# Refining a nanobody against ribosomal protein bS6

The target was bS6, a protein of the small ribosomal subunit, from Chloroflexota. The site lay across its β-strands and neighbouring loops, where a hydrophobic patch was bordered by arginines and by glutamates, some in the C-terminal tail.

Target sequence: MRDYEMIFIVHPEVDREGLSGVVEEVKGLIEANGGTVRKVEPWGLRRLAYPIQKVREGHYVYMELGLEPDGVAKVERGLKLKEQVIRHLIVRIEE

Starting nanobody: QVQLVESGGGLVQPGRSLRLSCAASGYSSNFLLMAWYRQAPGKQRELVASILSDGTANYADSVKGRFTISRDNGKNTVYLQMNSLKPEDTAVYYCNVRSGKYWGQGTQVTVSS

Predicted starting complex, target first:
């Protein structure tokens, strides 16, 4: 079990209820792959310096996670299948 | 433990430029997000700019078009190029990582004619 930071960016047209649903789906994805969600911080709608998928803003959601090393690839694969998630990044915490 | 060291602040005339740097030490990994905040006397600390490990950047409306954030992942260092400085940019500038967990001590920027 190792610790990670993750951010995912949700399409700006997703409303508040939809965003909450996406966050819960992502938590479920992590847990289904043997992970633990340690922290969830919605960072709100943020403007992007460059467009992602032709949008200039997105909802930033920050998480801190516990995952086995093989769990990272599985979570990333699941995130790529979520059409409302326009970007994700996972980085290991090495403390 | 993580330590953040800001540099590059100073006193400059309006319209001039400064470049801030913040080097992180104490860990070998990259941070997902590195950010610059600022706090003017009597005001709340505000986000100026942030940058993800892949270079995705975000700016406050008040600095968009004048400031550029960048990072060097090999050095765990984040930069803020501040062009066309205005007196309203006067503040202590802080570097932040881990979503508020680690802060530098700040570097003073003063823009005065």
């Amino acid at each position: 079990m190792r610790d990670y930071e993750m951010i995912f960016i949700v399409h700006p047209e997703v409303d508040r209820e939809g965003l909450s649903g996406v966050v819960e789906e992502v938590k479920g994805l992590i847990e289904a792959n043997g992970g633990t969600v340690r922290k969830v911080e919605p960072w709100g709608l943020r403007r992007l310096a460059y467009p992602i998928q032709k949008v200039r803003e997105g909802h930033y959601v920050y998480m801190e996670l516990g995952l086995e090393p093989d769990g990272v690839a599985k979570v990333e694969r699941g995130l790529k299948l979520k059409e409302q998630v326009i970007r994700h990044l996972i980085v290991r915490i090495e403390e | 433990q993580v330590q953040l060291v800001e540099s590059g602040g100073g006193l400059v005339q309006p319209g001039r430029s400064l470049r801030l740097s913040c080097a992180a030490s104490g860990y070998s990994s990259n941070f997902l997000l590195m950010a610059w905040y600022r706090q003017a006397p009597g005001k709340q600390r505000e986000l100026v700019a942030s940058i993800l490990s892949d270079g995705t950047a975000n700016y406050a409306d008040s600095v968009k078009g004048r400031f550029t954030i960048s990072r060097d992942n090999g050095k765990n260092t984040v930069y803020l190029q501040m062009n066309s400085l205005k007196p309203e940019d006067t503040a202590v500038y802080y570097c932040n990582v881990r979503s508020g967990k680690y802060w530098g001590q700040g570097t003073q920027v003063t823009v005065s004619s």

Residues are numbered sequentially along each chain, not by an antibody scheme. All structures and outcomes here were computed rather than measured. Each round mutated the running best, initially the starting nanobody.

## Round 1

Asp54→Leu replaced a CDR2 residue that formed a salt bridge with target Arg87 and lay against Leu89. Predicted binding was weaker. The pose shifted and leucine met target Ile7 and Leu89, but hydrophobic contact apparently could not make up for the lost charge pair.

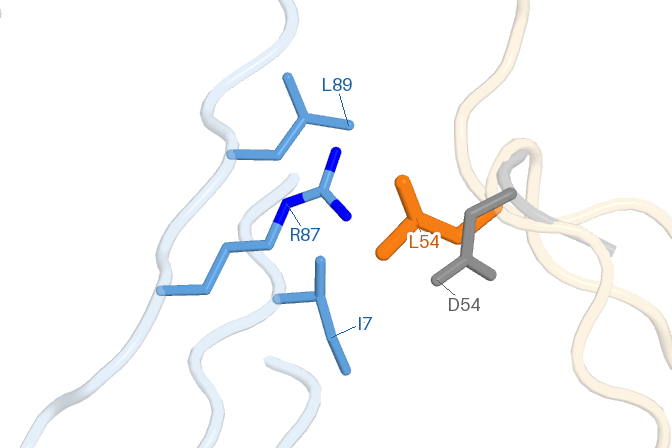
Asp54→Leu near target Ile7, Arg87 and Leu89, with the old side chain gray, the new one orange and target residues blue. Each close-up shows one of several predicted models, with close polar atoms joined by dashes; the text goes by what most predictions agree on, which may be fewer bonds.

## Round 2

Leu32→Phe enlarged a CDR1 residue nestled among target Glu5, Met6, Ile7, Tyr62, Leu89 and Val91, its backbone hydrogen-bonded to Glu5. The modelled interface deteriorated sharply. No reliable pose emerged, suggesting that the patch could not accommodate a rigid ring.

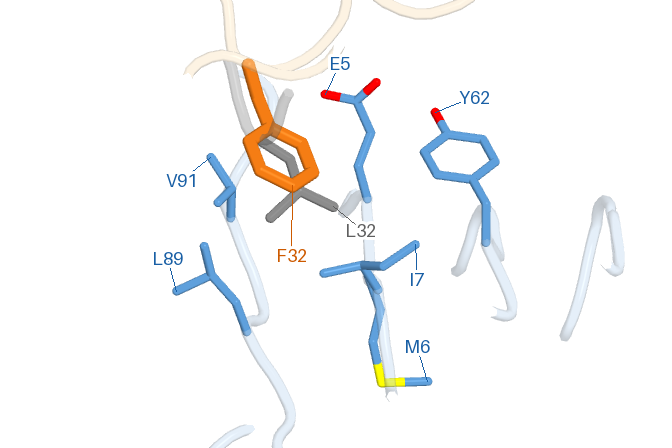
Leu32→Phe amid target Glu5, Met6, Ile7, Tyr62, Leu89 and Val91.

## Round 3

Tyr27→Arg altered a CDR1 residue resting on target Glu94 and Glu95. Predicted affinity was essentially unchanged, and tyrosine stayed. Arginine only grazed Glu94, so attraction to the acidic tail may have offset the lost packing.

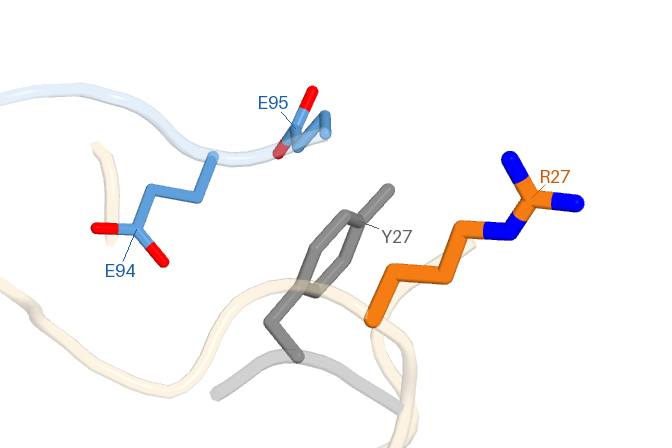
Tyr27→Arg beside target Glu94 and Glu95.

## Round 4

Asn30→Ala + Leu32→Ser + Tyr102→Asp changed the leucine in the hydrophobic patch and two peripheral residues: Asn30 brushed target Val91 and Arg92, and Tyr102 brushed target Glu95. The variant scored far below the running best and had no dependable pose. Losing the leucine's packing was a plausible cause, although it was not tested separately.

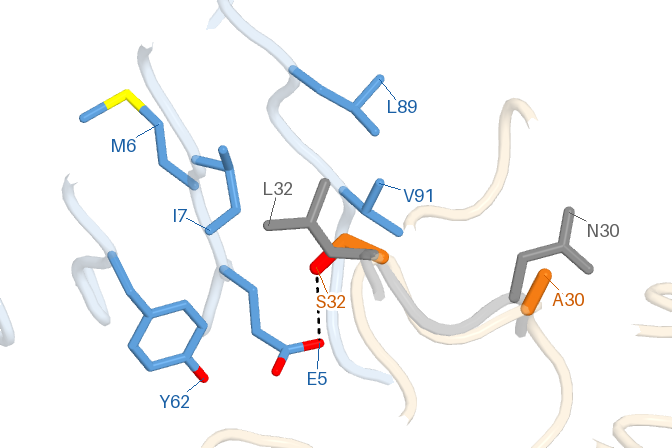
Leu32→Ser and Asn30→Ala, with target residues including Ile7, Leu89 and Val91.

## Round 5

Tyr102→Asn changed only the CDR3 residue that skimmed target Glu95. Predicted affinity decreased steeply, and the binder could not be placed with confidence. So slight a contact did not explain so large a loss.

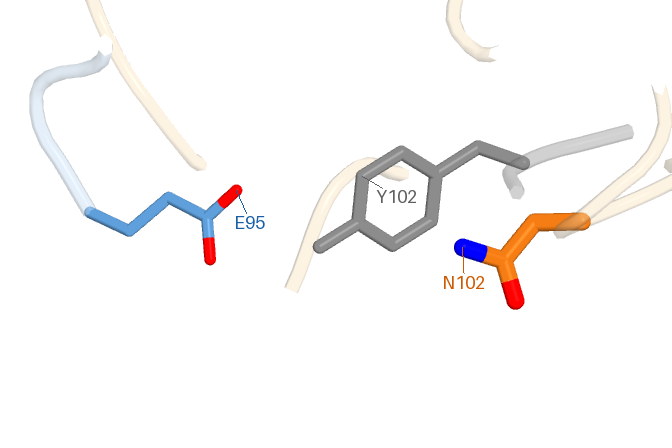
Tyr102→Asn near target Glu95, overlaid on the earlier pose.

## Round 6

Tyr27→Asp + Ser50→Ala + Tyr59→Phe altered residues that, respectively, lay on the target's acidic tail, grazed its Arg46 and rested on its Ala49. The modelled interface deteriorated. In a shifted pose, Ala50 met target Trp43, while Asp27 and Phe59 had no stable partners. Repulsion between Asp27 and the tail may have contributed.

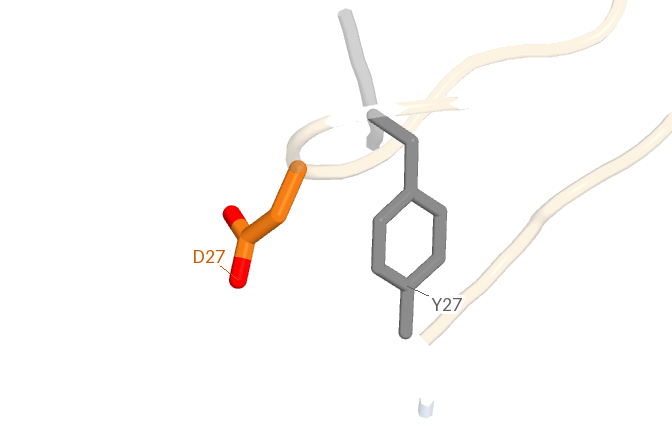
Tyr27→Asp, with no target residue near enough to be drawn.

## Round 7

Leu33→Ile + Thr56→Gly changed a CDR1 residue against target Trp43 and a CDR2 residue hydrogen-bonded to target Arg87. Predicted binding was stronger, and this became the running best. Ile33 stayed on Trp43, Gly56 only brushed target Ala49, and binder Arg98 lost its salt bridge to target Glu5. These contacts did not account for the gain, and neither mutation could be credited alone.

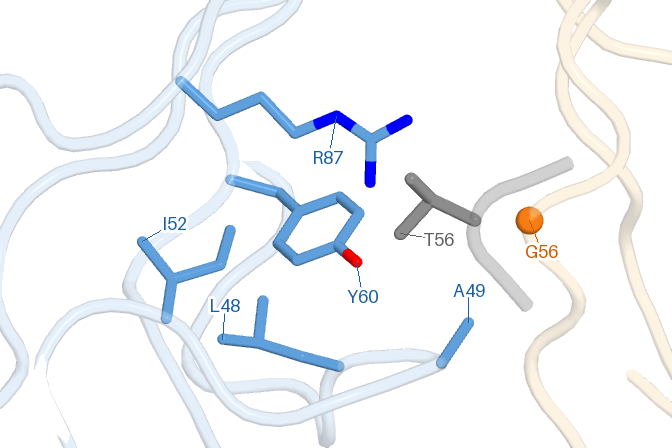
Thr56→Gly near target Leu48, Ala49, Ile52, Tyr60 and Arg87.

## Round 8

Ser29→Thr + Ser53→Ala + Ser99→Tyr altered all three CDRs. Ser29 had hydrogen-bonded to the target backbone at Arg92 and Glu94, Ser53 had grazed target Leu89 and Val91, and Ser99 had hydrogen-bonded to target Lys39, Glu41 and Trp43. The combination was predicted to diminish binding. Tyr99 kept the bonds to Glu41 and Trp43, but binder Leu32 lost its backbone bond to target Glu5, perhaps because added bulk displaced the loops.

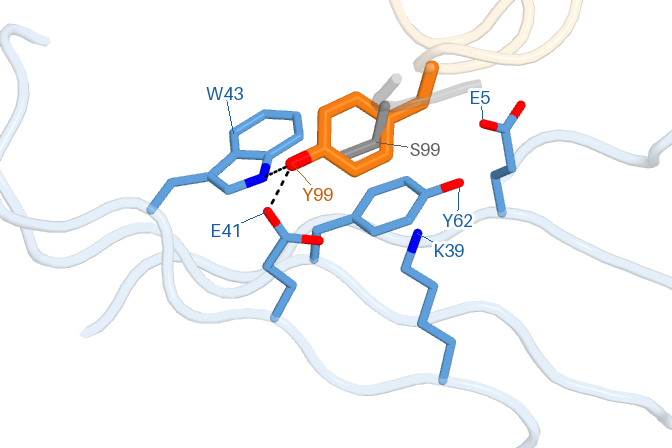
Ser99→Tyr among target Glu5, Lys39, Glu41, Trp43 and Tyr62.

## Round 9

Ala57→Tyr enlarged a CDR2 residue in faint contact with target Ala49. It scored below the running best. Tyrosine merely skimmed target Arg47, apparently adding bulk without useful packing.

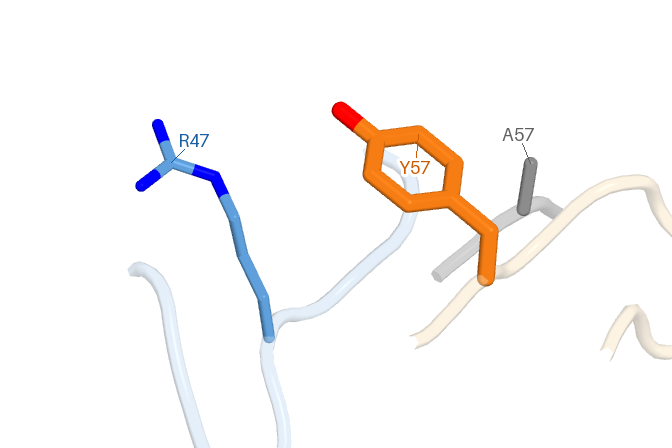
Ala57→Tyr beside target Arg47.

## Round 10

Ser29→Val + Ser53→Thr + Arg98→Val changed two of the serines from round 8 and a CDR3 arginine that lay against target Glu5 and Ile93 and formed salt bridges with Glu64 and Glu95. Predicted binding was far weaker, with no trustworthy pose. Removing the positive charge was a likely factor, though the other mutations could have contributed.

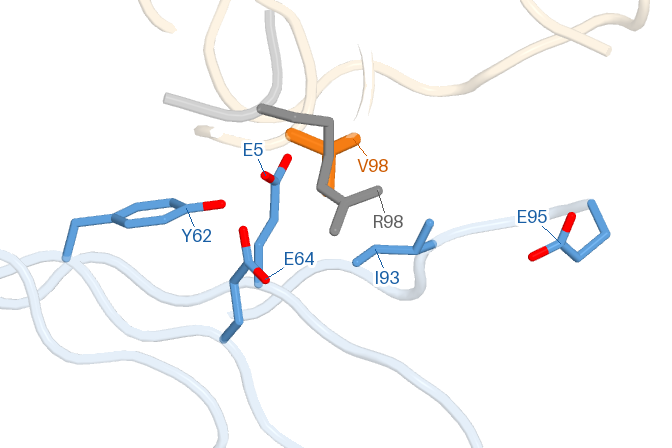
Arg98→Val among target Glu5, Tyr62, Glu64, Ile93 and Glu95.

## Round 11

Ile33→Glu placed an acid where isoleucine had leaned on target Trp43. Predicted affinity increased, and the mutation was carried forward. Glutamate retained that packing and added a salt bridge to target Arg46, while binder Arg98 regained its bridge to target Glu5. The glutamate probably suited both neighbours, offering methylene groups to the ring and a carboxylate to the arginine.

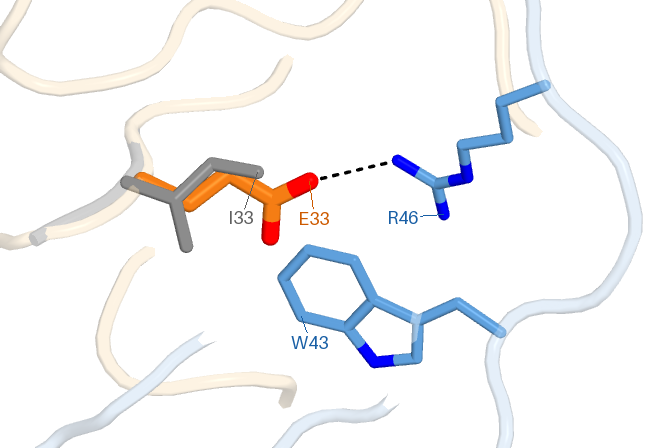
Ile33→Glu beside target Trp43 and Arg46.

## Round 12

Ala57→Tyr recurred on the new running best, where alanine lightly touched target Arg47 and Ala49. The modelled interface deteriorated. Tyrosine again only skimmed Arg47, and binder Tyr27 and Ser28 lost contacts with the target's tail, hinting at an effect across the interface.

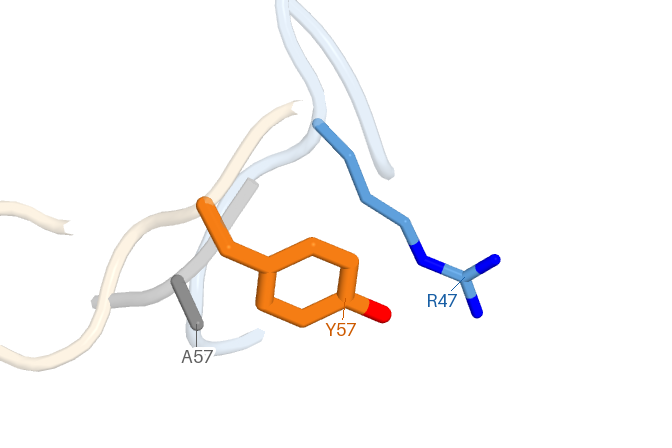
Ala57→Tyr near target Arg47.

## Round 13

Tyr27→Val shortened a side chain lying along target Ile93, Glu94 and Glu95. Predicted affinity decreased. Valine scarcely reached Glu94, and hydrogen bonds from binder Ser28 to target Glu94 and from binder Ser50 to target Arg46 disappeared. Since arginine had been tolerated, reach may have mattered more than aromaticity.

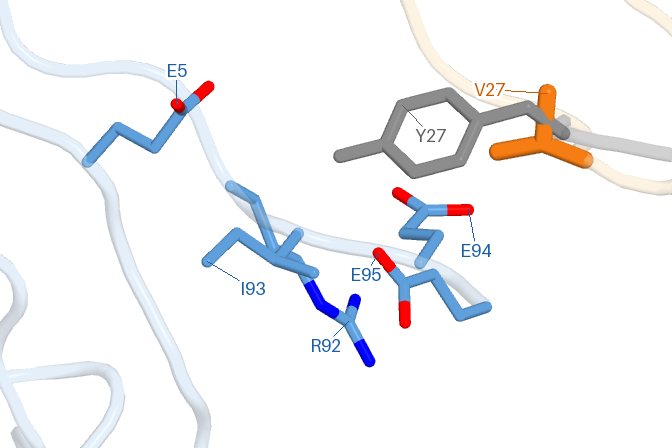
Tyr27→Val with target Glu5 and Arg92 through Glu95.

## Round 14

Tyr102→Trp replaced a residue that by now both rested on target Glu95 and hydrogen-bonded to it. The mutation was predicted to diminish binding. Tryptophan made no lasting target contact. Together with the asparagine result, this suggested a preference for tyrosine's combination of ring and hydroxyl.

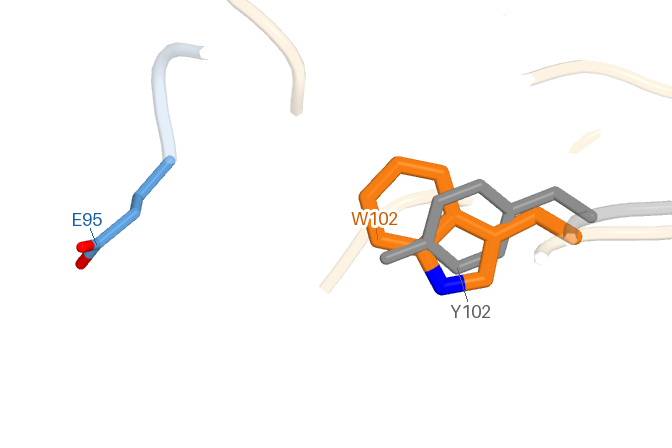
Tyr102→Trp beside target Glu95.

## Round 15

Leu52→Tyr altered a CDR2 residue seated against target Leu89. The variant scored far below the running best. Tyrosine instead met target Trp43 and Tyr60 and hydrogen-bonded to Arg46. Those contacts did not explain the size of the loss, although the ring may have fitted poorly where leucine had sat.

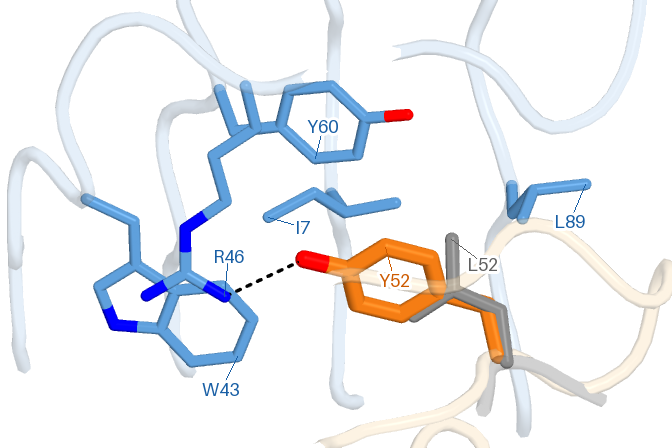
Leu52→Tyr among target Ile7, Trp43, Arg46, Tyr60 and Leu89.

## Round 16

Arg98→Leu put a hydrocarbon in place of the side chain that formed salt bridges with target Glu5, Glu64 and Glu95. Predicted affinity decreased greatly, and no convincing pose remained. The acidic cluster probably needed a positive partner.

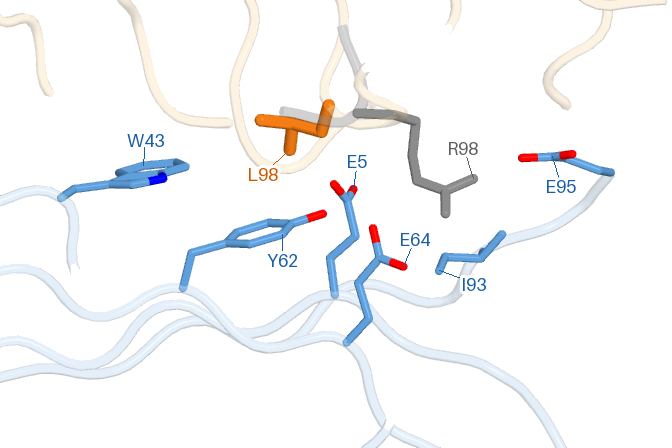
Arg98→Leu overlaid on the earlier pose, with target residues including Glu5, Glu64 and Glu95.

## Round 17

Ser53→Asp added charge at a position just touching target Leu89 and Val91. Predicted binding held about level, and serine was retained. Aspartate settled against Val91 but formed no salt bridge, consistent with a peripheral role.

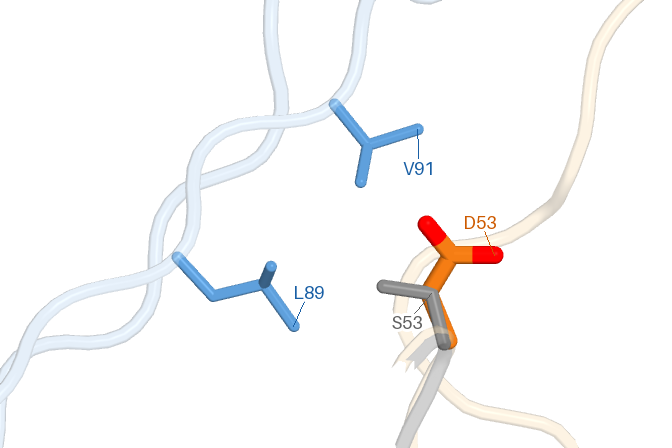
Ser53→Asp near target Leu89 and Val91.

## Round 18

Arg98→Gln substituted a neutral, polar side chain for the arginine in the target's glutamate cluster. Predicted binding was much weaker. Glutamine preserved packing against target Glu5 and Ile93 but none of the salt bridges, strengthening the inference that charge mattered here.

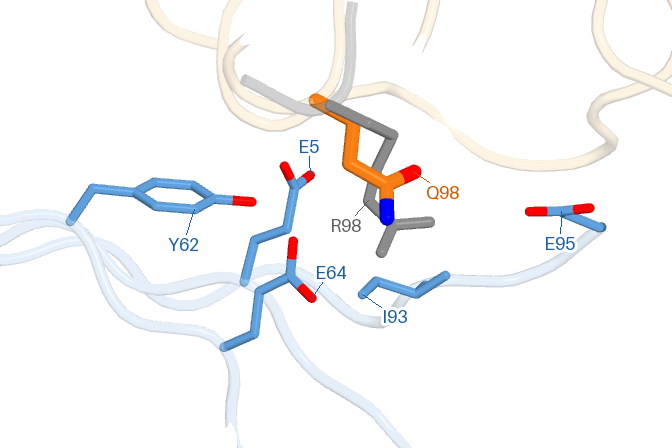
Arg98→Gln among target Glu5, Tyr62, Glu64, Ile93 and Glu95.

## Round 19

Ser28→His + Ser29→Gly + Ala57→Tyr changed CDR1 and CDR2 together. Ser28 had hydrogen-bonded to target Glu94, Ser29 had lain against Glu94 and bonded to the backbone of target Arg92, and Ala57 had grazed target Arg47 and Ala49. The modelled interface improved, and all three mutations were kept.

His28 retained the backbone-to-backbone bond with Glu94, Gly29 only brushed that residue, and Tyr57 now rested on Ala49. Binder Tyr27 gained a hydrogen bond to the backbone of target Glu94, and the backbone of binder Ser99 gained one to target Lys39. Glycine may have let CDR1 settle differently. Because Ala57→Tyr alone had twice scored lower, its companions presumably either outweighed its cost or changed its fit.

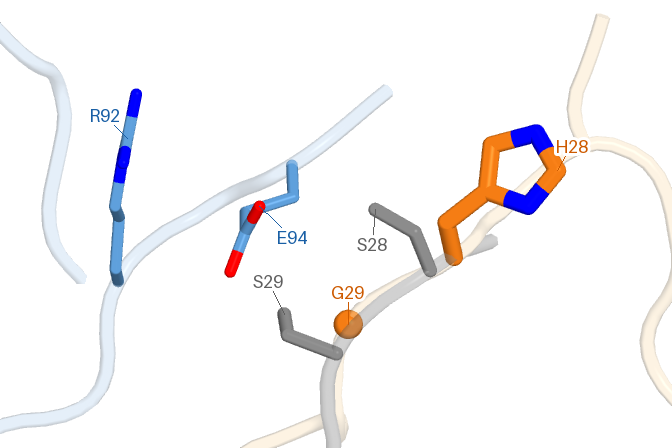
Ser28→His and Ser29→Gly beside target Arg92 and Glu94.

## The resulting design

The round 19 design was the best overall, with predicted binding far stronger than at the start. It carried Ser28→His + Ser29→Gly + Leu33→Glu + Thr56→Gly + Ala57→Tyr.

Final sequence: QVQLVESGGGLVQPGRSLRLSCAASGYHGNFLEMAWYRQAPGKQRELVASILSDGGYNYADSVKGRFTISRDNGKNTVYLQMNSLKPEDTAVYYCNVRSGKYWGQGTQVTVSS

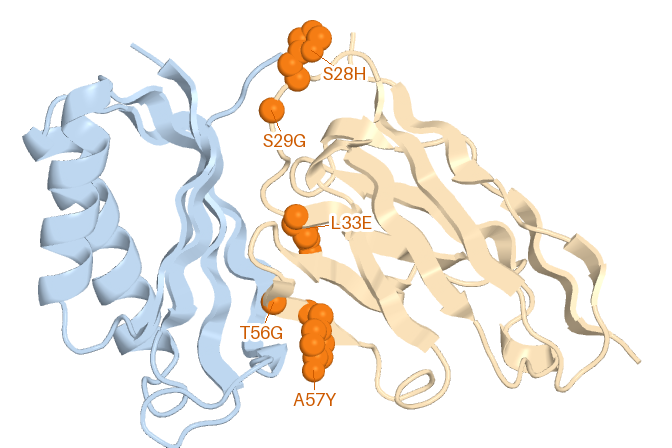
The final complex, with the target pale blue, the binder pale orange and side chains that differ from the start as orange spheres.

## What the target wants from a binder

The predictions favored leucines at binder positions 32 and 52, against the hydrophobic patch around target Leu89. Around these they favored complementary charges: binder Arg98 in the glutamate cluster, and binder Glu33 and Asp54 opposite target Arg46 and Arg87. Along the target's tail, the preferred binder had a long side chain at 27, a backbone hydrogen bond from 28 and tyrosine at 102. Binder His28, Gly29, Gly56 and Tyr57 were favored only as parts of combinations.

The models argued against aromatic rings at binder positions 32 and 52, neutral replacements for Arg98 or Asp54, a short side chain at 27 and substitutions for Tyr102. Extra contacts alone did not ensure stronger predicted binding. The one mutation that helped in isolation kept its existing packing and added a matching charge.